Shaping a minibinder against an ethanolamine utilization protein

The starting design was a 67-residue, three-helix minibinder that lay against a helix and a nearby strand of an ethanolamine utilization protein from Synergistota. Every structure and outcome described here was computed, and none was measured.

Target sequence: MDQAKLVDMVTEELMRRLGMRGGAPAGKPLLVAGEPGCCEAPPGVDVEYASRGAEPEWRDYSGVVVPCLSENQLVLASLGLKYGLESSVMVGALLAGVPVYVLKEGVSWRLAACCDTPLARHYAACEERLRSFGAKYVEAGELSGTLRGAAAANPSPLPASGGTADARGRKVLTERDLKDICQDAGSVLVDPRAVITPLGQDWLRLKKIAVRREGA

Starting design: MERLREMIRMFRRAMPDDPDFQELMDEFEREVDEFERQGLENDEDAFHDLVMNMYRRIMRFIRRRRQ

Predicted starting complex, target first:
């Protein structure tokens, strides 16, 4: 990417964000190990592009996407080495327990290999070593489905299936209390003897929110 | 280099009343001046790093304001 194009793409992206693109973020963004504009964001998921020279604050990100992985960066990452953008971000994320998604379409040696050679087998072994470190190889079209699966350990057919809301510490849970606590939750964790009012029970039934009692 | 300075001027206009943001833009201008003083404008890797570092710092600023 030439210098002028890089500046123009960064300017456009930042001006869009500074111009207030709407309300609260849908969630933590994906960190893209690649050039600005190299990766289309999945629907409903924000992306941020990584830079060299600074360790990311990993708790700010839902995962890392690697759209293109050169032979050099594959080998470096498979050895746990941080040299260059992709390997630095991949190794850092793997150490931090942040998911790493490598797009299959961008794995360079597979695009170039035409026959089974010892070198091709070496690169395949590097890929497997990265997988053993926790990296996942996904197709670009499957990325949004993979992210939904990772975020919802037990996916529900209902739109309101989310995490578990914590309502412990309350002896009585009214409809209003539950509406405030269970926004977008698929279940609610309550004290063993907590009383849920009839209106609260009706509301939970209407929203199909499961009740889980501590210790059960 | 003039393209970078124009970028910074555009950012200043986007948040003209935020003194912390204006201070960040002042830092960027000093970094651009130092980069030019060192004669690095034709070093493609150094230029790329300069721009992406600014990107990262603005994105971090935006995230902190939303909390």
């Amino acid at each position: 990417m030439d210098q002028a194009k890089l500046v123009d793409m960064v300017t456009e992206e930042l001006m869009r964000r500074l111009g207030m693109r709407g309300g609260a973020p849908a969630g933590k963004p994906l960190l893209v190990a690649g050039e600005p504009g190299c990766c289309e964001a999945p629907p409903g998921v924000d992306v941020e592009y990584a830079s060299r020279g600074a360790e990311p604050e990993w708790r700010d990100y839902s995962g890392v996407v690697v759209p293109c992985l050169s032979e050099n960066q594959l080998v470096l990452a498979s050895l746990g080495l941080k040299y260059g953008l992709e390997s630095s971000v991949m190794v850092g994320a793997l150490l931090a327990g942040v998911p790493v998604y490598v797009l299959k379409e961008g794995v360079s040696w597979r695009l170039a290999a035409c026959c089974d050679t010892p070198l091709a087998r070496h690169y395949a072994a590097c890929e497997e070593r990265l997988r053993s470190f926790g990296a996942k190889y996904v197709e670009a079209g499957e990325l949004s489905g993979t992210l939904r699966g990772a975020a919802a350990a037990n996916p529900s057919p209902l739109p309101a299936s989310g995490g578990t809301a914590d309502a412990r510490g309350r002896k009585v849970l009214t409809e209003r209390d539950l509406k405030d606590i269970c926004q977008d939750a698929g279940s609610v964790l309550v004290d063993p003897r907590a009383v849920i009012t009839p209106l609260g029970q009706d509301w939970l039934r209407l929203k199909k929110i499961a009740v889980r009692r501590e210790g059960a | 280099m003039e393209r970078l300075r124009e970028m910074i001027r555009m950012f200043r206009r986007a948040m003209p009343d935020d003194p912390d943001f204006q201070e960040l833009m002042d830092e960027f201008e000093r970094e651009v001046d130092e980069f030019e003083r060192q004669g690095l404008e034709n070093d493609e890797d150094a230029f790329h790093d300069l721009v992406m570092n600014m990107y990262r710092r603005i994105m971090r600023f935006i995230r902190r304001r939303r909390q």

Binder residues M7, F11, V51, Y55, M59 and I62 covered a hydrophobic stripe on the target helix, running from L6 to L18. The binder's third helix also reached the target's strand and loops, where its R63 paired with the target's E48 and D60. Each trial made substitutions in the working design, the best one so far.

Trial 1, E41F+D43F, scored about level with the working design. Binder position 41 hydrogen-bonded to the target's Q3 through its backbone, which a new side chain could preserve, and position 43 only grazed Q3 before and after. Neither ring found a surface to cover.

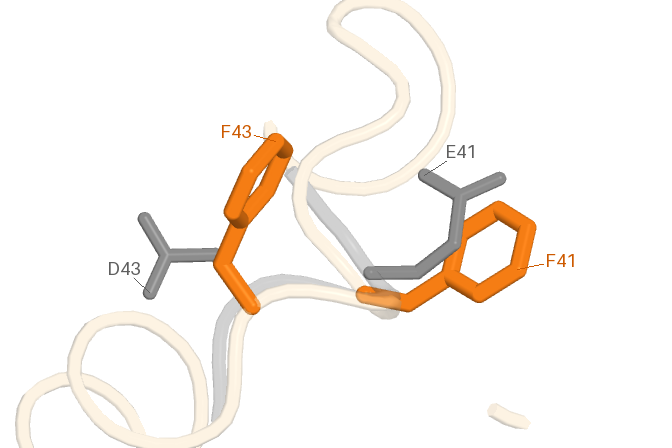
E41F+D43F, with no target residue near enough to draw; in the close-ups, old side chains are gray, new ones orange and target residues blue. Only one of the repeated predictions is pictured each time, with dashes for its possible hydrogen bonds; the text counts only contacts that most of the models share.

Trial 2, M7I+R63Q, scored far below the working design, and no reliable pose emerged. The binder's M7 had rested on the target's V7 and T11. Branched isoleucine may have fitted there less well, and neutral glutamine could not replace the salt bridges of R63. Either could have been responsible.

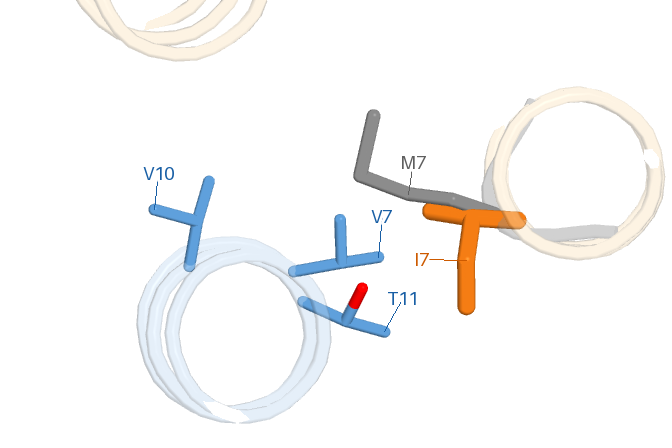
M7I, overlaid on the earlier pose, with the target's V7, V10 and T11.

In trial 3, Y55T+M59E fell far below the working design, again without a dependable pose. The binder's Y55 had spanned the target's V10, L14, E48 and Y49, a reach threonine lacks. M59 had lain against the target's L14, R17 and E48, so glutamate probably brought charge to a partly greasy site beside another acid.

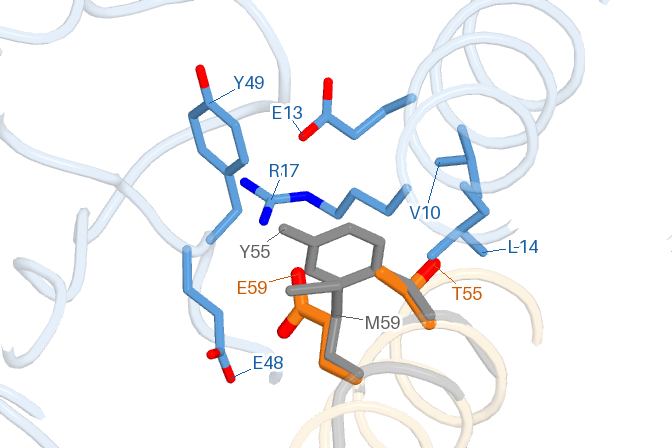
Y55T+M59E, overlaid on the earlier pose, with the target's V10, E13, L14, R17, E48 and Y49.

D45E+Y55R, in trial 4, also scored far below. The new arginine kept tyrosine's contact with the target's V10 and L14 and formed salt bridges to E13 and D46, but lost the backbone hydrogen bond to Y49 and sat near the positive R17. Binder position 45 lost its faint touch on the target's R52, and the binder's H48 let go of the target's E35. The losses may have outweighed the new bridges.

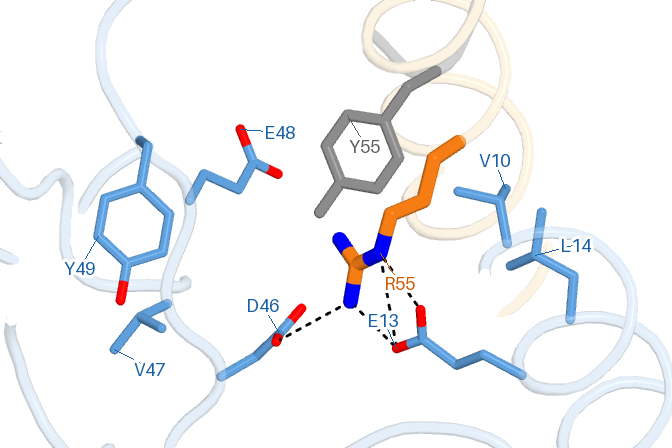
Y55R with the target's V10, E13, L14, D46, V47, E48 and Y49.

Trial 5 tried F21W+M59D and scored far below the working design, with no trustworthy placement. The binder's F21 had touched the target's L18, where tryptophan would need more room. Aspartate at 59 again replaced a hydrophobic contact with an acid near the target's E48.

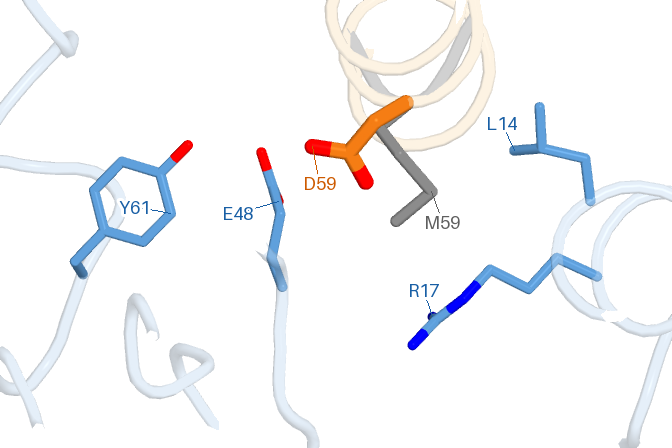
M59D, overlaid on the earlier pose, with the target's L14, R17, E48 and Y61.

With M10W+M59Y, trial 6 landed far below as well, its pose uncertain. Rigid rings replaced flexible methionines, one of which, the binder's M10, had lain on the target's T11 and M15. Position 59 may need a slim, uncharged side chain, although it was never changed alone.

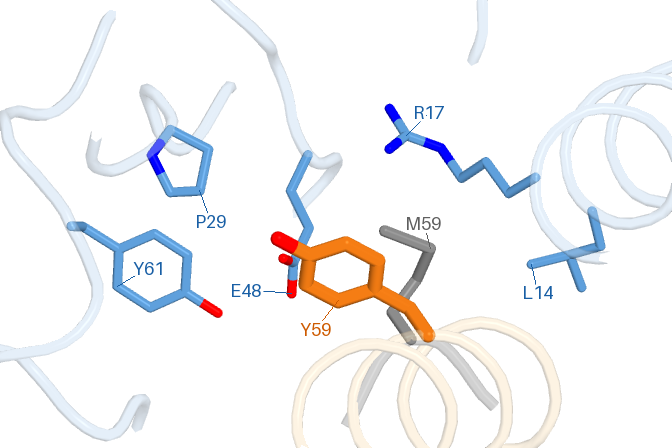
M59Y, overlaid on the earlier pose, with the target's L14, R17, P29, E48 and Y61.

Trial 7, R13E+E44D, scored above the working design. Binder position 13 had no lasting target contact in either form. At 44, glutamate had only brushed the target's Q3, whereas the shorter aspartate hydrogen-bonded to it. That bond plausibly helped, though the charge reversal at 13 could have mattered too, and the binder's R56 lost its hold on the target's S51. Both substitutions were carried forward.

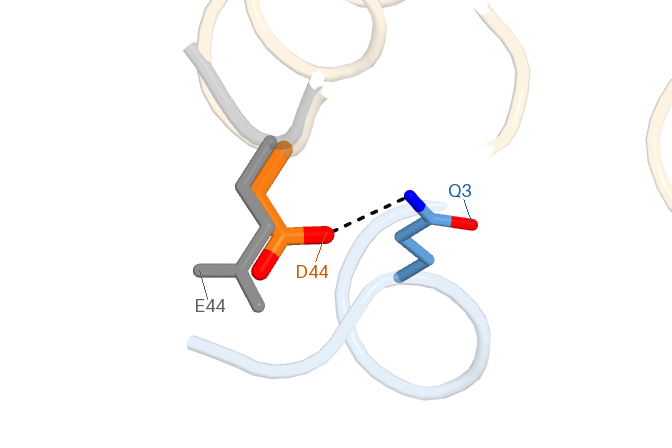
E44D with the target's Q3.

In trial 8, R56M+R63P scored far below the new working design. Methionine at 56 kept contact with the target's A54 and added S51. Proline at 63 gave up the salt bridges to the target's E48 and D60, and the binder's R64 took them over. Since proline disrupts helices, distortion seems a likelier explanation than missing charge alone.

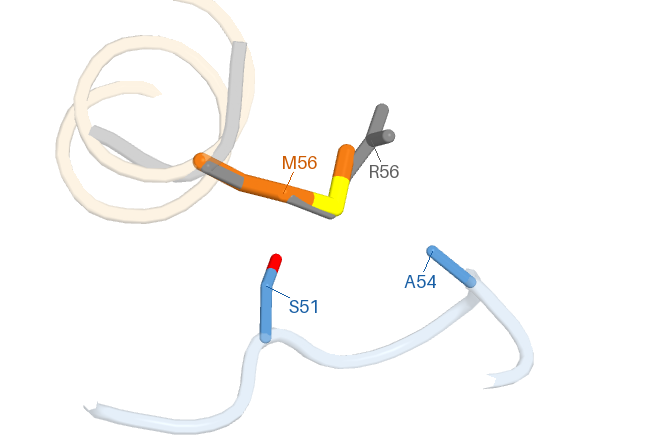
R56M with the target's S51 and A54.

E41T+R56L, trial 9, came in below the working design. The backbone bond from binder position 41 to the target's Q3 survived, leucine at 56 moved contact from the target's A54 to S51, and the binder's L4 slipped off V7. These modest shifts did not clearly explain the drop.

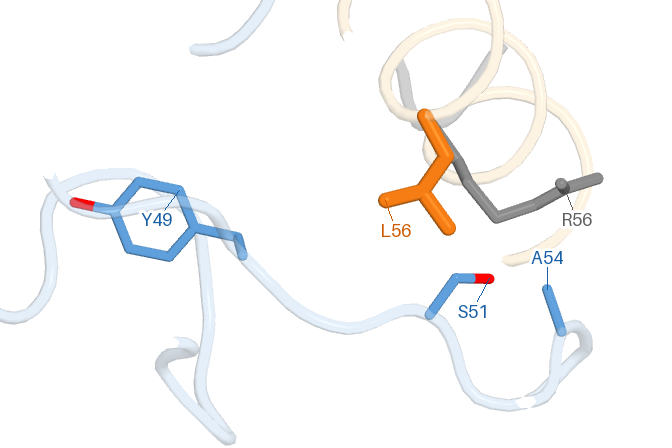
R56L with the target's Y49, S51 and A54.

Trial 10, R3K+M15L, scored about the same as the working design. Like arginine, lysine lay along the target's A4 and V7 and paired with D8, while leucine replaced methionine against the target's L18. Both preserved the existing chemistry.

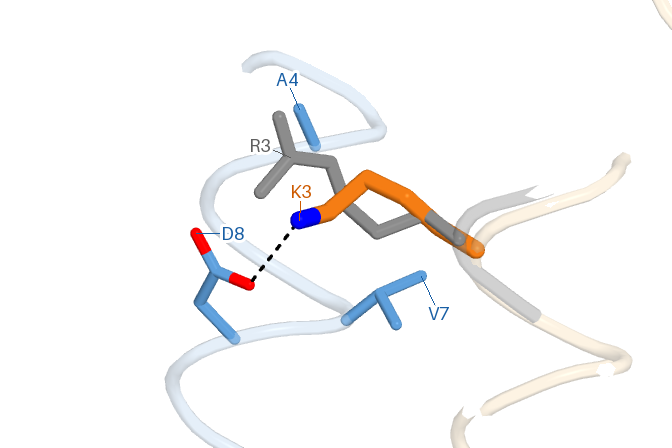
R3K with the target's A4, V7 and D8.

Trial 11 combined M52V+Y55R and scored above the working design. Valine stayed on the target's P36 and exchanged S51 for Y49. Arginine laid its nonpolar stem on the target's V10, L14 and Y49, while its tip paired with E13 and hydrogen-bonded to the backbone of V47, despite the nearby R17. The binder's D45 also replaced D49 as the salt-bridge partner of the target's R52.

Y55R had been part of a steep drop in trial 4, so its value apparently depended on context. Here it came with a smaller residue at 52, aspartate at 45 and the trial 7 substitutions. M52V+Y55R joined the working design, in which the binder's R56 and R60 now paired with the target's E48, and R63 with D46.

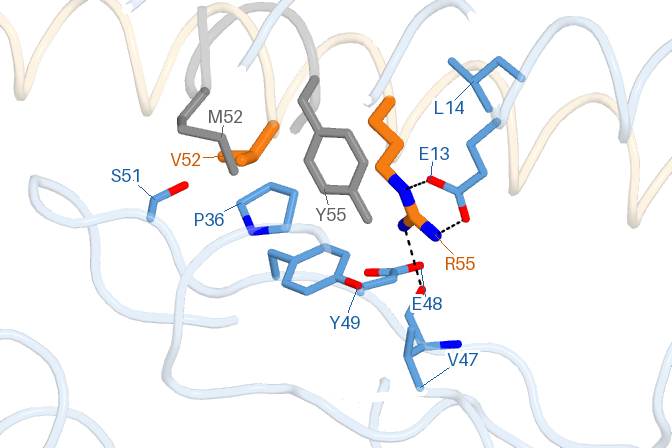
M52V+Y55R with the target's E13, L14, P36, V47, E48, Y49 and S51.

H48F+R56N, in trial 12, scored roughly even with that design. Phenylalanine traded histidine's hydrogen bonds to the target's E35 and A50 backbone for packing against L6, E35 and P36. Asparagine lost the salt bridge to the target's E48 but kept the bond to the Y49 backbone. Gains and losses may have balanced.

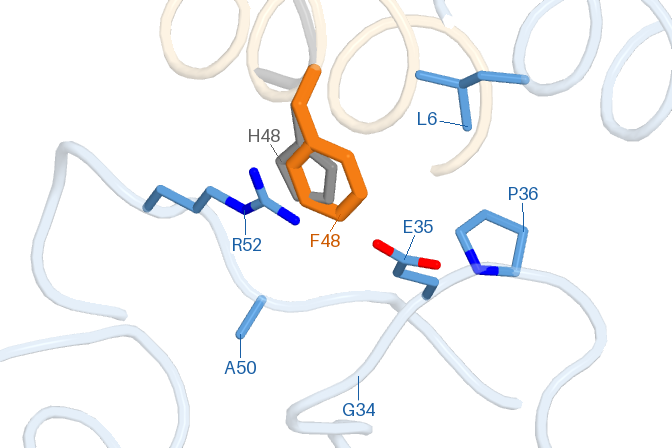
H48F with the target's L6, G34, E35, P36, A50 and R52.

Trial 13, M10R+R56N, was likewise level. Arginine covered the target's T11 and M15 as methionine had, presumably with its long stem. Asparagine again held the target's Y49 backbone, and the binder's R63 picked up a salt bridge to E48, perhaps making up for the one lost at 56.

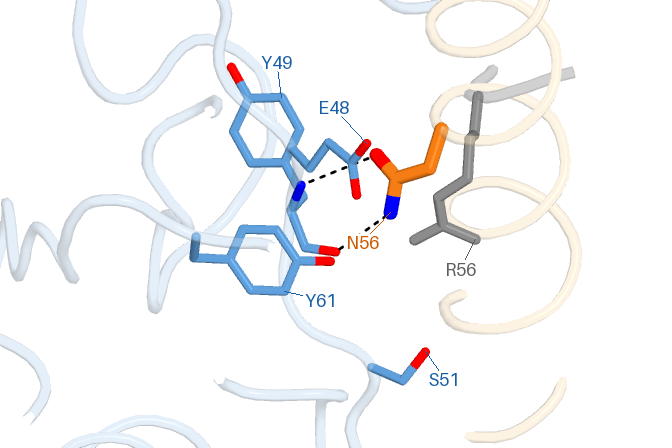
R56N with the target's E48, Y49, S51 and Y61.

In trial 14, R60H+R63E scored far below the working design and yielded no convincing pose. The binder's R60 had paired with the target's E48 and D60 and hydrogen-bonded to Y61, while R63 had paired with D46. Short, mostly neutral histidine and negative glutamate probably left this acidic patch without a partner.

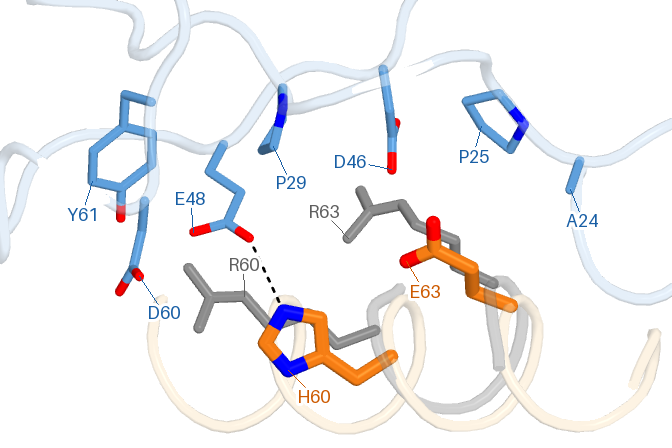
R60H+R63E, overlaid on the earlier pose, with the target's A24, P25, P29, D46, E48, D60 and Y61.

Trial 15, R56N+I58T, scored on a par with the working design. Threonine still touched the target's L14, as isoleucine had, and asparagine once more kept the bond to the Y49 backbone. That backbone bond may matter more at position 56 than the charge does.

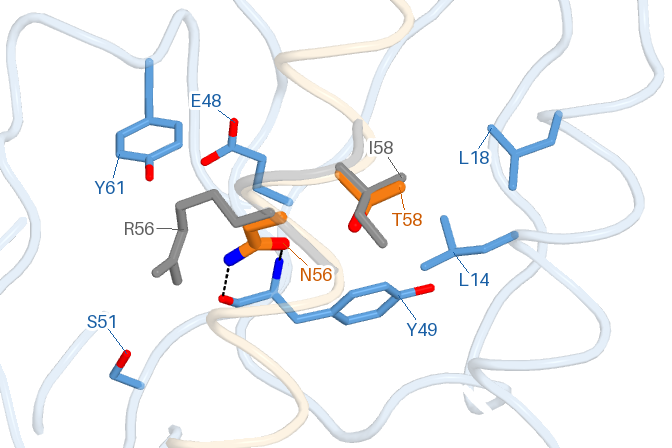
R56N+I58T with the target's L14, L18, E48, Y49, S51 and Y61.

L4F+R60Q, in trial 16, scored far below. Phenylalanine stayed on the target's V7, but glutamine only skimmed E48, losing arginine's links to E48, D60 and Y61. The binder's M10 and A14 also came off the target's M15 and L18, respectively. The lost charge is a likely cause, though the larger ring could have shifted the first helix.

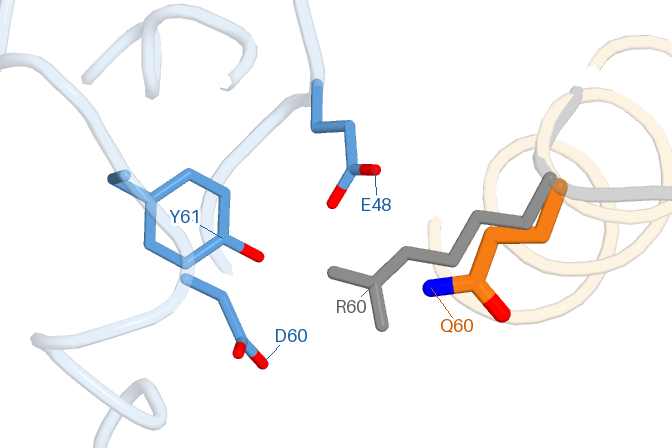
R60Q with the target's E48, D60 and Y61.

The best design overall came from trial 11 and carried R13E+E44D+M52V+Y55R. It scored far above the start, with a confidently predicted interface.

Final design: MERLREMIRMFREAMPDDPDFQELMDEFEREVDEFERQGLENDDDAFHDLVVNMRRRIMRFIRRRRQ

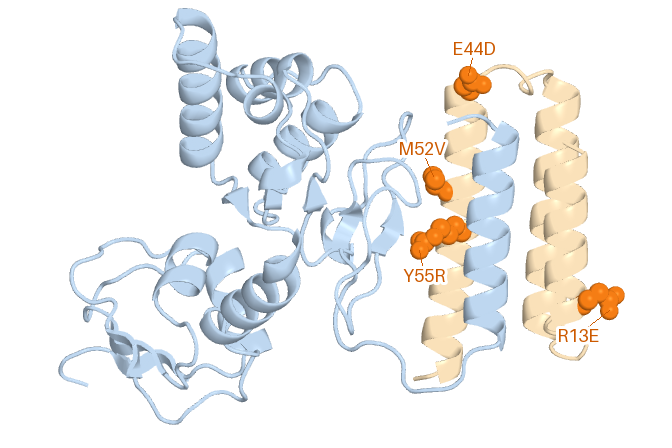
The final complex, with the target in pale blue, the binder in pale orange and side chains that differ from the start as orange spheres.

The predictions favor hydrophobic cover for the target's L6-to-L18 stripe, supplied by binder residues such as M7, F11, F47, V51, M59 and I62. They favor arginines at binder positions 60 and 63, facing the target's D46, E48 and D60, and, alongside V52, an arginine at 55 that crosses the stripe to reach E13. At the edges, they favor short acids at binder positions 44 and 45 for the target's Q3 and R52, a positive residue at 3 for D8, and a hydrogen-bond donor at 56 for the Y49 backbone. Because substitutions came in pairs, individual blame remains uncertain, but the modelled results argue against acids or a bulky ring at 59, proline in the third helix, and removing the positive charge at 60 or 63.